Engineer: The target is a bacterial RidA family protein. The site is a largely helical surface with many charged side chains, bordered by loops and a strand. The binder is a nanobody.

Target sequence: MSTIRHVHQIPGYPAPHSPYSHAVVANGFVFVSGQIPVRPGGGPTEVVGATMQEQTRQCLRNVQAILEAAGSSLDRVVKVTVLLARPELYREMNEAYAEFFPGPKPARAMARFGADIPGVQVAIEAVALAG

Starting binder: QVQLVESGGGSAQPGGSLRLSCAVSGSLDGLISMGWFRQAPGKQRELVARIRAKDGSTNYADSVKGRFTISRDNGWNTVYLQSNSLKPEDSAVYYCNVLLDDDSSFGLLEYWGQGTQVTVSS

In silico complex, binder last:
Amino acid sequence: MSTIRHVHQIPGYPAPHSPYSHAVVANGFVFVSGQIPVRPGGGPTEVVGATMQEQTRQCLRNVQAILEAAGSSLDRVVKVTVLLARPELYREMNEAYAEFFPGPKPARAMARFGADIPGVQVAIEAVALAG
Amino acid sequence: QVQLVESGGGSAQPGGSLRLSCAVSGSLDGLISMGWFRQAPGKQRELVARIRAKDGSTNYADSVKGRFTISRDNGWNTVYLQSNSLKPEDSAVYYCNVLLDDDSSFGLLEYWGQGTQVTVSS
């Protein structure tokens, strides 16, 4: 059995107050928990950006920071799930998303957001190759 | 089909300036944005700047904020990158990029130029 590593401490990010890790590393993969558009080190209700584009950028900056703390990077991402609270704005999400994946694109799913968090239009989770 | 041709690359001294141009031809129906990315040896391609067609809003990489300015002509036939206060770490191939809206459910059409080299002396 491969070792399972839980990433709880990331510079600039508080440890989760809910029952999840920022990421889990196992079997050569990094699994990143869904990121809402809050600043590193900010409170969970401090949503960054009024537009879908701004929020998408913040979600992906958070994913990038977690991946880097886990020894990975955005160019090692193989799967992304985009969770939309405002699905009518999927085009705006796409334009910002494309800024972060300028080369070959990871596999992607889109789904409706499962939680009603005030002000949040989007959340993003990812799976990347470790190391 | 959209075609993109970059120009204006070359060598500069630290603190110098270059203006990159991208000539854009073809149908721009559904234009979302135009922008510049760059790729240094051994690194992934990264966003430098982009400008949105709908409202003219811009997005810059933190590493170039205050030094680089993206602009375009009124017809979106040319997009520019004014690159001031150049540093050796700005050395890269710079690529022009166009995004068009595709009418498919999740479609986005990306077009890329061939790239133009920028080299800043160390």
């Amino acid at each position: 059995m491969s070792t399972i590593r839980h990433v709880h401490q990331i510079p600039g990010y508080p440890a989760p107050h809910s029952p999840y890790s920022h990421a889990v590393v196992a079997n050569g993969f990094v699994f990143v928990s869904g990121q809402i558009p809050v600043r590193p080190g900010g409170g969970p209700t401090e949503v960054v950006g009024a537009t879908m584009q701004e929020q998408t950028r913040q979600c992906l900056r958070n994913v990038q920071a977690i991946l880097e703390a886990a020894g990975s990077s955005l160019d090692r991402v193989v799967k992304v799930t985009v969770l939309l609270a405002r699905p009518e704005l999927y085009r705006e999400m796409n334009e910002a998303y494309a800024e972060f994946f300028p080369g070959p694109k990871p596999a992607r799913a889109m789904a409706r957001f499962g939680a009603d968090i005030p002000g949040v239009q989007v959340a993003i989770e990812a799976v990347a190759l470790a190391g | 089909q959209v075609q993109l041709v970059e120009s204006g690359g070359g060598s500069a001294q630290p603190g110098g300036s270059l203006r990159l141009s991208c000539a854009v031809s073809g149908s721009l129906d559904g234009l979302i944005s135009m922008g510049w990315f760059r790729q240094a040896p051994g690194k992934q391609r990264e966003l430098v700047a982009r400008i949105r067609a709908k409202d003219g809003s811009t997005n810059y990489a933190d590493s170039v904020k205050g030094r680089f300015t993206i602009s375009r002509d009124n017809g979106w036939n040319t997009v520019y990158l004014q690159s001031n206060s150049l540093k050796p770490e700005d050395s890269a191939v710079y690529y022009c990029n166009v995004l068009l809206d595709d009418d498919s459910s999740f479609g986005l059409l990306e077009y890329w130029g061939q790239g133009t080299q920028v080299t800043v002396s160390s």

What forms the starting interface?

Analyst: All structures and binding effects here are computed, and would need experiments to confirm them. The binder's Arg50 and Arg52 form salt bridges with target Glu95, and Arg50 also pairs with target Glu99. In CDR3, Asp101 pairs with target Arg91 and Glu110 with target Lys105. Framework residues Phe37, Arg45 and Trp112 gather around target Pro102. Each mutant is compared with the template, the best design so far.

Engineer: Do I32L and D101T together push affinity up or down?

Analyst: Down, by prediction. In the template, CDR1's Ile32 rests against target Glu95 and binder Asp101 pairs with target Arg91. The mutant has no reliable pose. Threonine cannot keep that salt bridge, which may matter, but either replacement could be responsible.

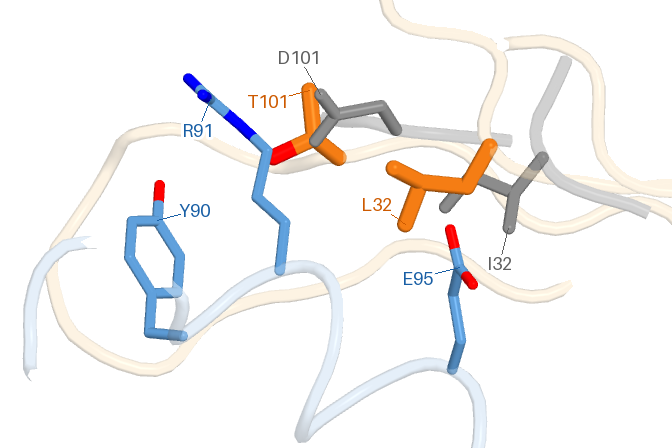
I32L and D101T near target Tyr90, Arg91 and Glu95, with old side chains gray, new ones orange and target residues blue. The close-ups each come from a single predicted structure, whose polar contacts are dashed; the text counts only contacts that most of the models share.

Engineer: Estimate whether I32N with D102V improves, impairs or maintains binding.

Analyst: Likely impairs. Asparagine puts a polar amide where the binder's isoleucine lies against target Glu95, while CDR3's Asp102 only grazes target Arg91. Lost nonpolar packing is plausible, but there is no dependable pose to check.

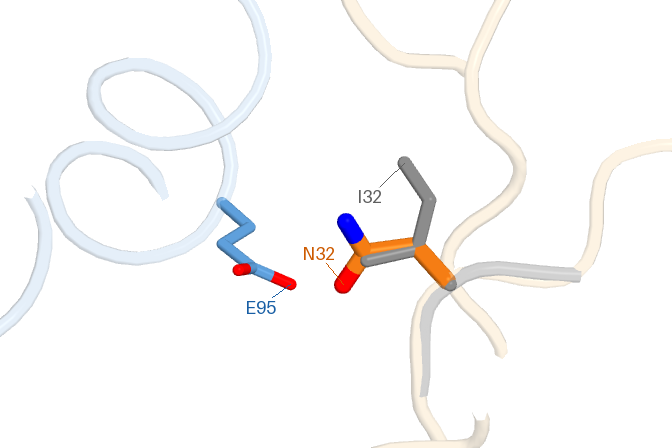
I32N overlaid on the template's pose, beside target Glu95.

Engineer: Label the D101W, D102Y, E110D mutant as gain, loss or neutral.

Analyst: A predicted loss, with uncertain placement. Two bulky aromatics replace the binder's acids near target Arg91, and the acid reaching target Lys105 gets shorter. Both CDR3 salt bridges may suffer, though the effects can't be separated.

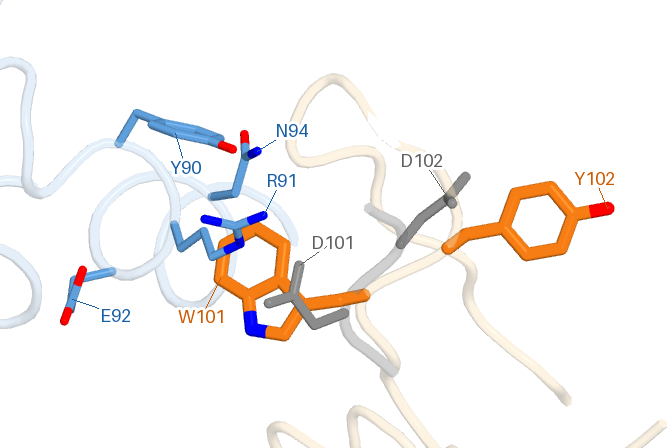
D101W and D102Y overlaid on the template's pose, near target Tyr90, Arg91, Glu92 and Asn94.

Engineer: How does L108V alter the interaction?

Analyst: The modelled interaction is diminished. CDR3's Leu108 lies against target Asn94. The shorter valine may not reach as well in this template, but its position can't be established.

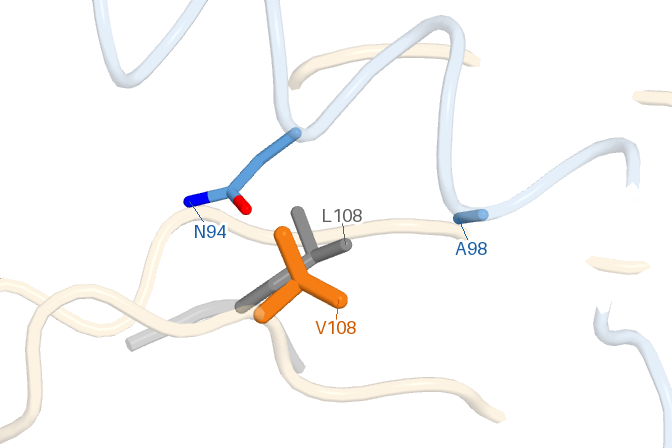
L108V beside target Asn94 and Ala98.

Engineer: I'd welcome your opinion on whether L28I, D103E and S105T move affinity up or down.

Analyst: Down, as computed, with no settled pose. Binder Leu28 and Ser105 have no lasting target contact, and Asp103 just brushes target Arg91, so the contacts don't explain this result.

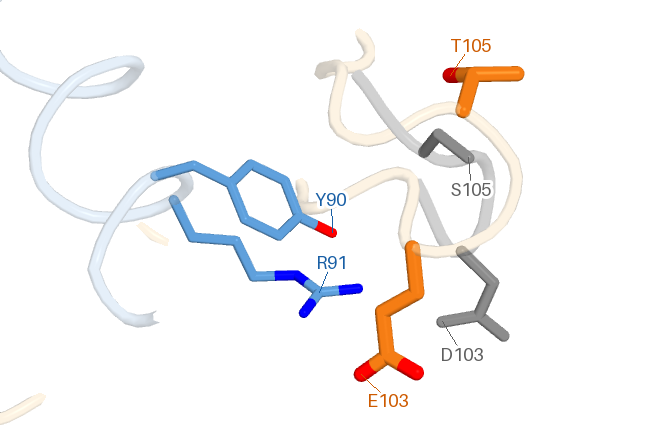
D103E and S105T overlaid on the template's pose, near target Tyr90 and Arg91.

Engineer: Would R52E with F106S improve, impair or maintain binding?

Analyst: It is expected to impair it. In CDR2, Arg52's salt bridge partner, target Glu95, would now face another acid, so repulsion is a reasonable guess. The binder also loses the Phe106 ring, which skims target Tyr90 and Asn94. No trustworthy pose emerges.

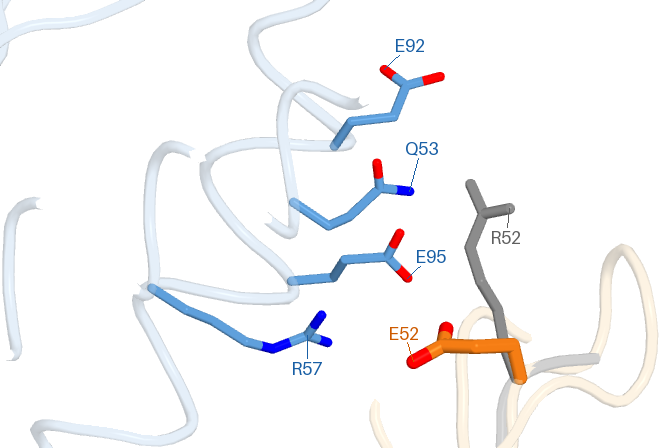
R52E overlaid on the template's pose, among target Gln53, Arg57, Glu92 and Glu95.

Engineer: Is R52S a gain, a loss or neutral?

Analyst: A predicted gain, and it becomes the template. Binder Ser52 hydrogen-bonds to target Glu95 in place of arginine's packing and salt bridge. Elsewhere, binder Ser33 now meets that glutamate, Lys54 pairs with target Glu92, and Asp101 hydrogen-bonds to target Tyr90. Binder Arg50 loses its own bridge to target Glu95, but also escapes the like charge of target Arg57. A small polar side chain seems to let the surfaces settle into a better fit, even at the price of two salt bridges.

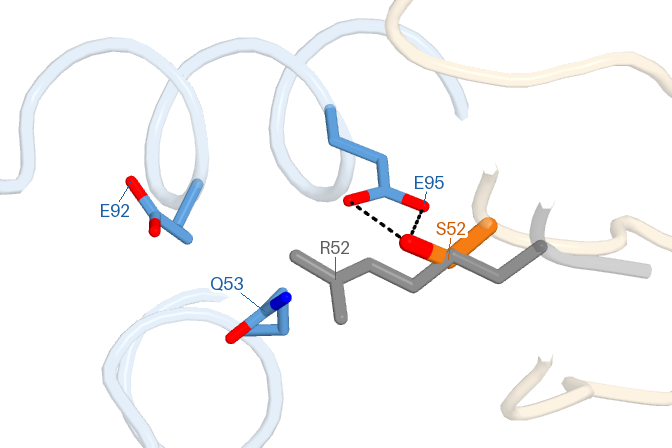
R52S near target Gln53, Glu92 and Glu95.

Engineer: State how S33R with R50K changes the interaction.

Analyst: It is greatly diminished in the prediction, leaving no clear pose. Binder Ser33 and Arg50 both touch target Glu95, and Arg50 bridges to target Glu99. Arginine may crowd position 33, while lysine keeps the charge at 50 but has less reach and fewer hydrogen-bond donors.

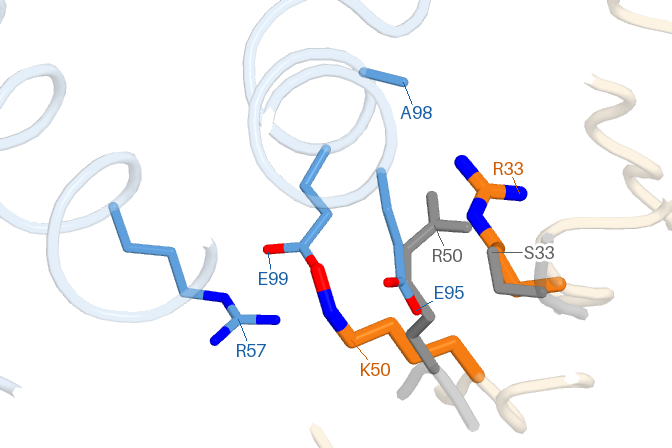
S33R and R50K near target Arg57, Glu95, Ala98 and Glu99.

Engineer: Which way do S33Y, L99I and S104W push affinity?

Analyst: Far down, by prediction. Binder Ser33 sits against target Glu95 and Leu99 against target Ala98, while Ser104 has no consistent partner. A large ring at 33 or altered branching at 99 could spoil the fit, but the mutant can't be placed reliably.

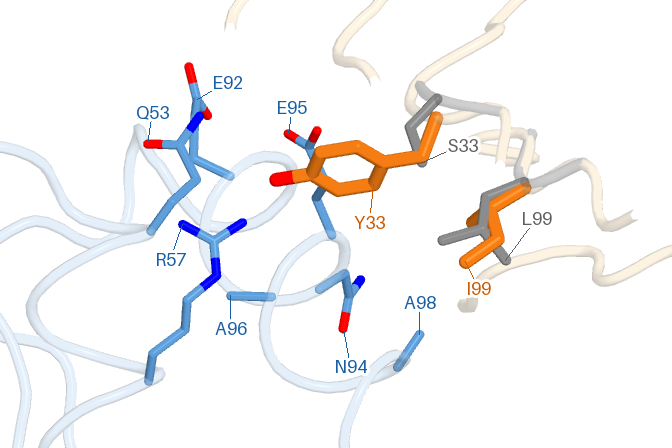
S33Y and L99I overlaid on the template's pose, with target residues including Asn94, Glu95 and Ala98.

Engineer: Estimate the effect of S52T with L99I.

Analyst: It likely impairs binding severely, and the computed pose is unresolved. Both replacements add a branch next to the backbone, which might disturb Ser52's hydrogen bond to target Glu95 or Leu99's contact with target Ala98. Neither is tested alone.

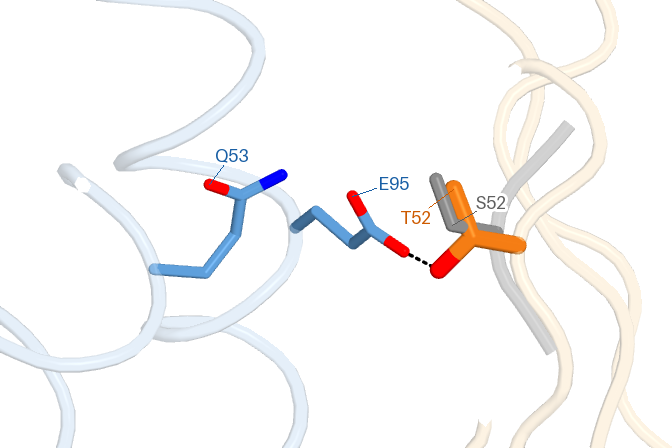
S52T beside target Gln53 and Glu95.

Engineer: How would you label S33R by itself?

Analyst: A large predicted loss, so this replacement is damaging without R50K. Arginine might seem a natural partner for target Glu95, which binder Ser33 touches, yet no convincing pose results. I infer that space matters more here than complementary charge.

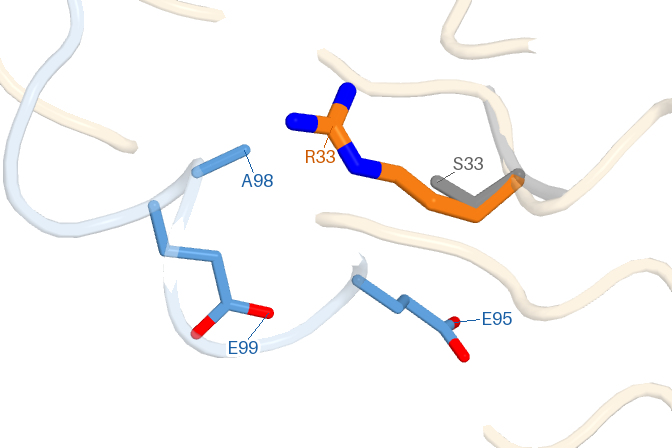
S33R overlaid on the template's pose, near target Glu95, Ala98 and Glu99.

Engineer: What does R50L do to the interaction?

Analyst: The computed interaction is sharply diminished, with no secure placement. Binder Arg50 lies against target Glu95 and Glu99 and forms a salt bridge with the latter. Leucine is shorter and uncharged, so it probably leaves that acid poorly compensated.

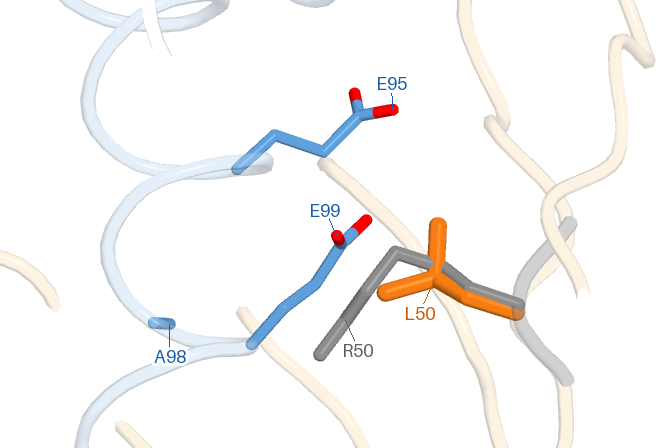
R50L near target Glu95, Ala98 and Glu99.

Engineer: Do F106Y and L108V send affinity up or down?

Analyst: Up, as modelled, and both join the template. Going in, binder Phe106 contacts target Met110 and makes a backbone hydrogen bond to target Arg108. Tyr106 keeps both, adding packing against target Tyr90 and a backbone hydrogen bond to target Asn94. Binder Val108 sits against that asparagine, which Leu108 by now only grazes. Since L108V alone hurts the starting design, its effect may depend on its surroundings, or tyrosine may outweigh it.

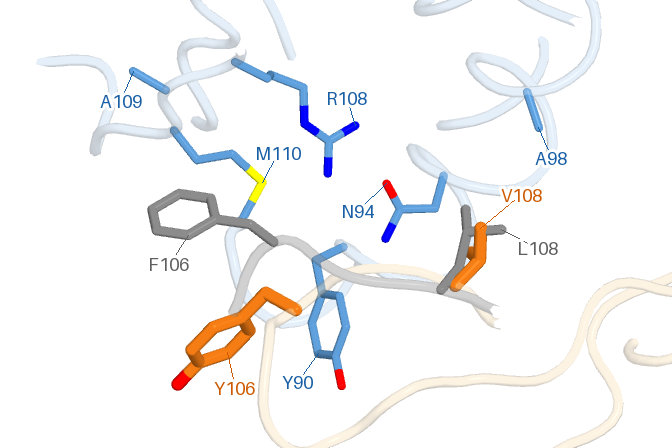
F106Y and L108V with target Tyr90, Asn94, Ala98, Arg108, Ala109 and Met110.

Engineer: Estimate whether I32V, K54S and S105K improve, impair or maintain binding.

Analyst: They are predicted to improve it, and all three enter the template. Binder Val32 keeps the contact with target Glu95 and adds target Arg91. Ser54 trades lysine's salt bridge with target Glu92 for a hydrogen bond to target Gln53. The binder's new Lys105 leans on target Tyr90, where serine had no steady partner. Meanwhile binder Tyr106 leaves that ring, and Leu99 leaves target Ala98. The exchange looks favorable overall, but no single replacement can take the credit.

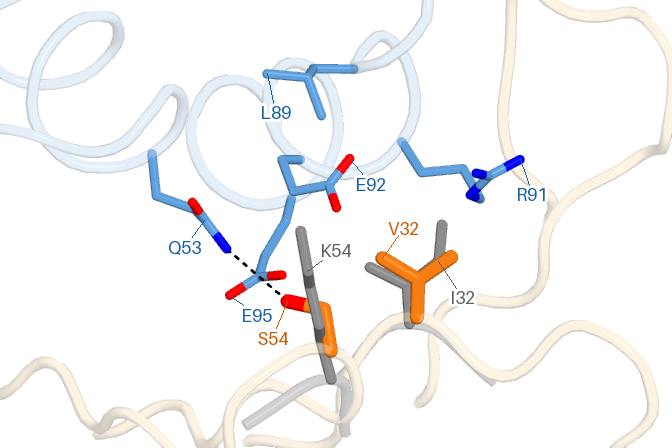
I32V and K54S near target Gln53, Leu89, Arg91, Glu92 and Glu95.

Engineer: Gain, loss or neutral for V32T?

Analyst: A computed loss. Threonine touches target Arg91 and Glu95 just as valine does, so the contacts don't explain it. Perhaps burying a hydroxyl in place of a methyl costs more in lost hydration than it returns.

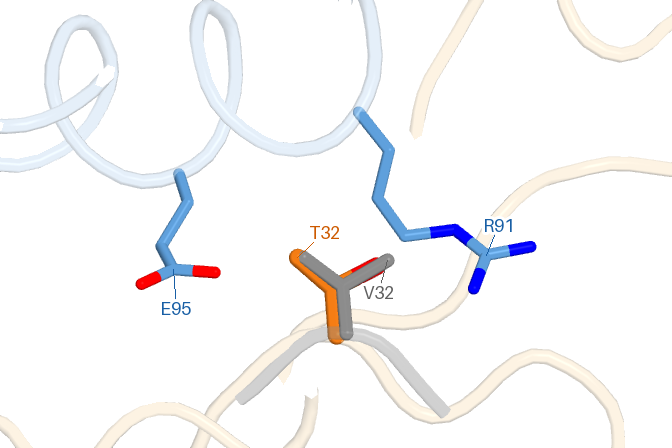
V32T beside target Arg91 and Glu95.

Engineer: State how S33D alters the interaction.

Analyst: It is predicted to be much diminished, with no credible pose. Binder Ser33 lies against target Glu95, where aspartate would add both bulk and like charge. With the arginine and tyrosine mutants, this suggests a position with little room to spare.

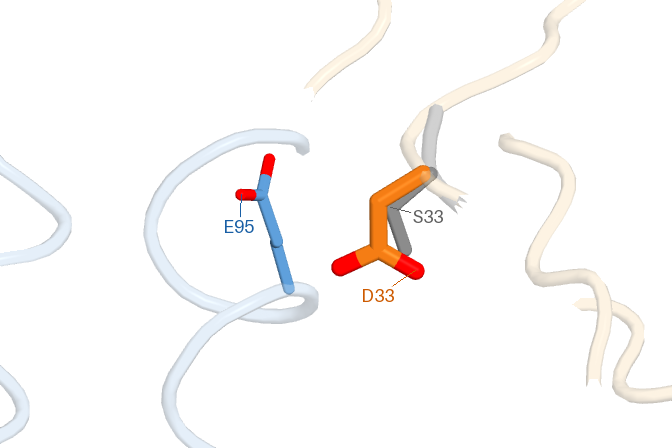
S33D overlaid on the template's pose, beside target Glu95.

Engineer: In your opinion, does D55E push affinity up or down?

Analyst: Far down, by prediction. CDR2's Asp55 makes only glancing contact with target Thr51 and Gln53. Glu55 gains a hydrogen bond to that glutamine, while binder Ser54 loses its own. The longer acid may displace its neighbor, though that swap hardly explains so large a drop.

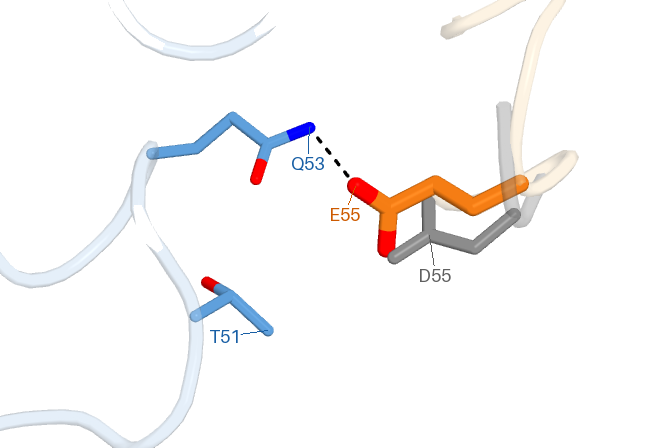
D55E near target Thr51 and Gln53.

Engineer: Which design is best overall?

Analyst: The template carrying I32V, R52S, K54S, S105K, F106Y and L108V. It is predicted to bind far better than the start, and its interface is modelled with confidence.

Final binder: QVQLVESGGGSAQPGGSLRLSCAVSGSLDGLVSMGWFRQAPGKQRELVARISASDGSTNYADSVKGRFTISRDNGWNTVYLQSNSLKPEDSAVYYCNVLLDDDSKYGVLEYWGQGTQVTVSS

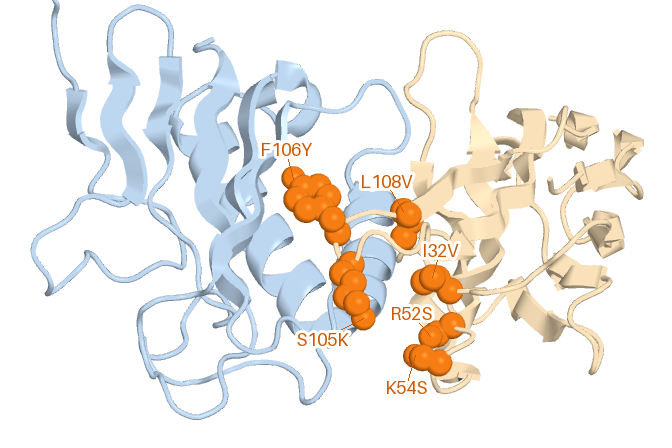
The whole final complex, with the target pale blue, the binder pale orange and side chains that differ from the start as orange spheres.

Engineer: What does this target want from a binder?

Analyst: The predictions favor compact side chains around target Glu95: a nonpolar valine at binder position 32 and serines at 33 and 52. They favor keeping three charge pairs, binder Arg50 with target Glu99, binder Asp101 with target Arg91 and binder Glu110 with target Lys105, though only Arg50 is tested alone. Framework packing around target Pro102 is present in both the starting and final designs.

With support only from combined replacements, they also favor a small hydrogen-bonding residue at binder position 54 for target Gln53, and a CDR3 that places Lys105 against target Tyr90, Tyr106 against target Met110 and Val108 against target Asn94.

On the binder, they argue against bulky or charged residues at 33, polar ones at 32, leucine at 50 and a longer acid at 55. Even on this charged surface, a close fit appears to count for more than the number of salt bridges.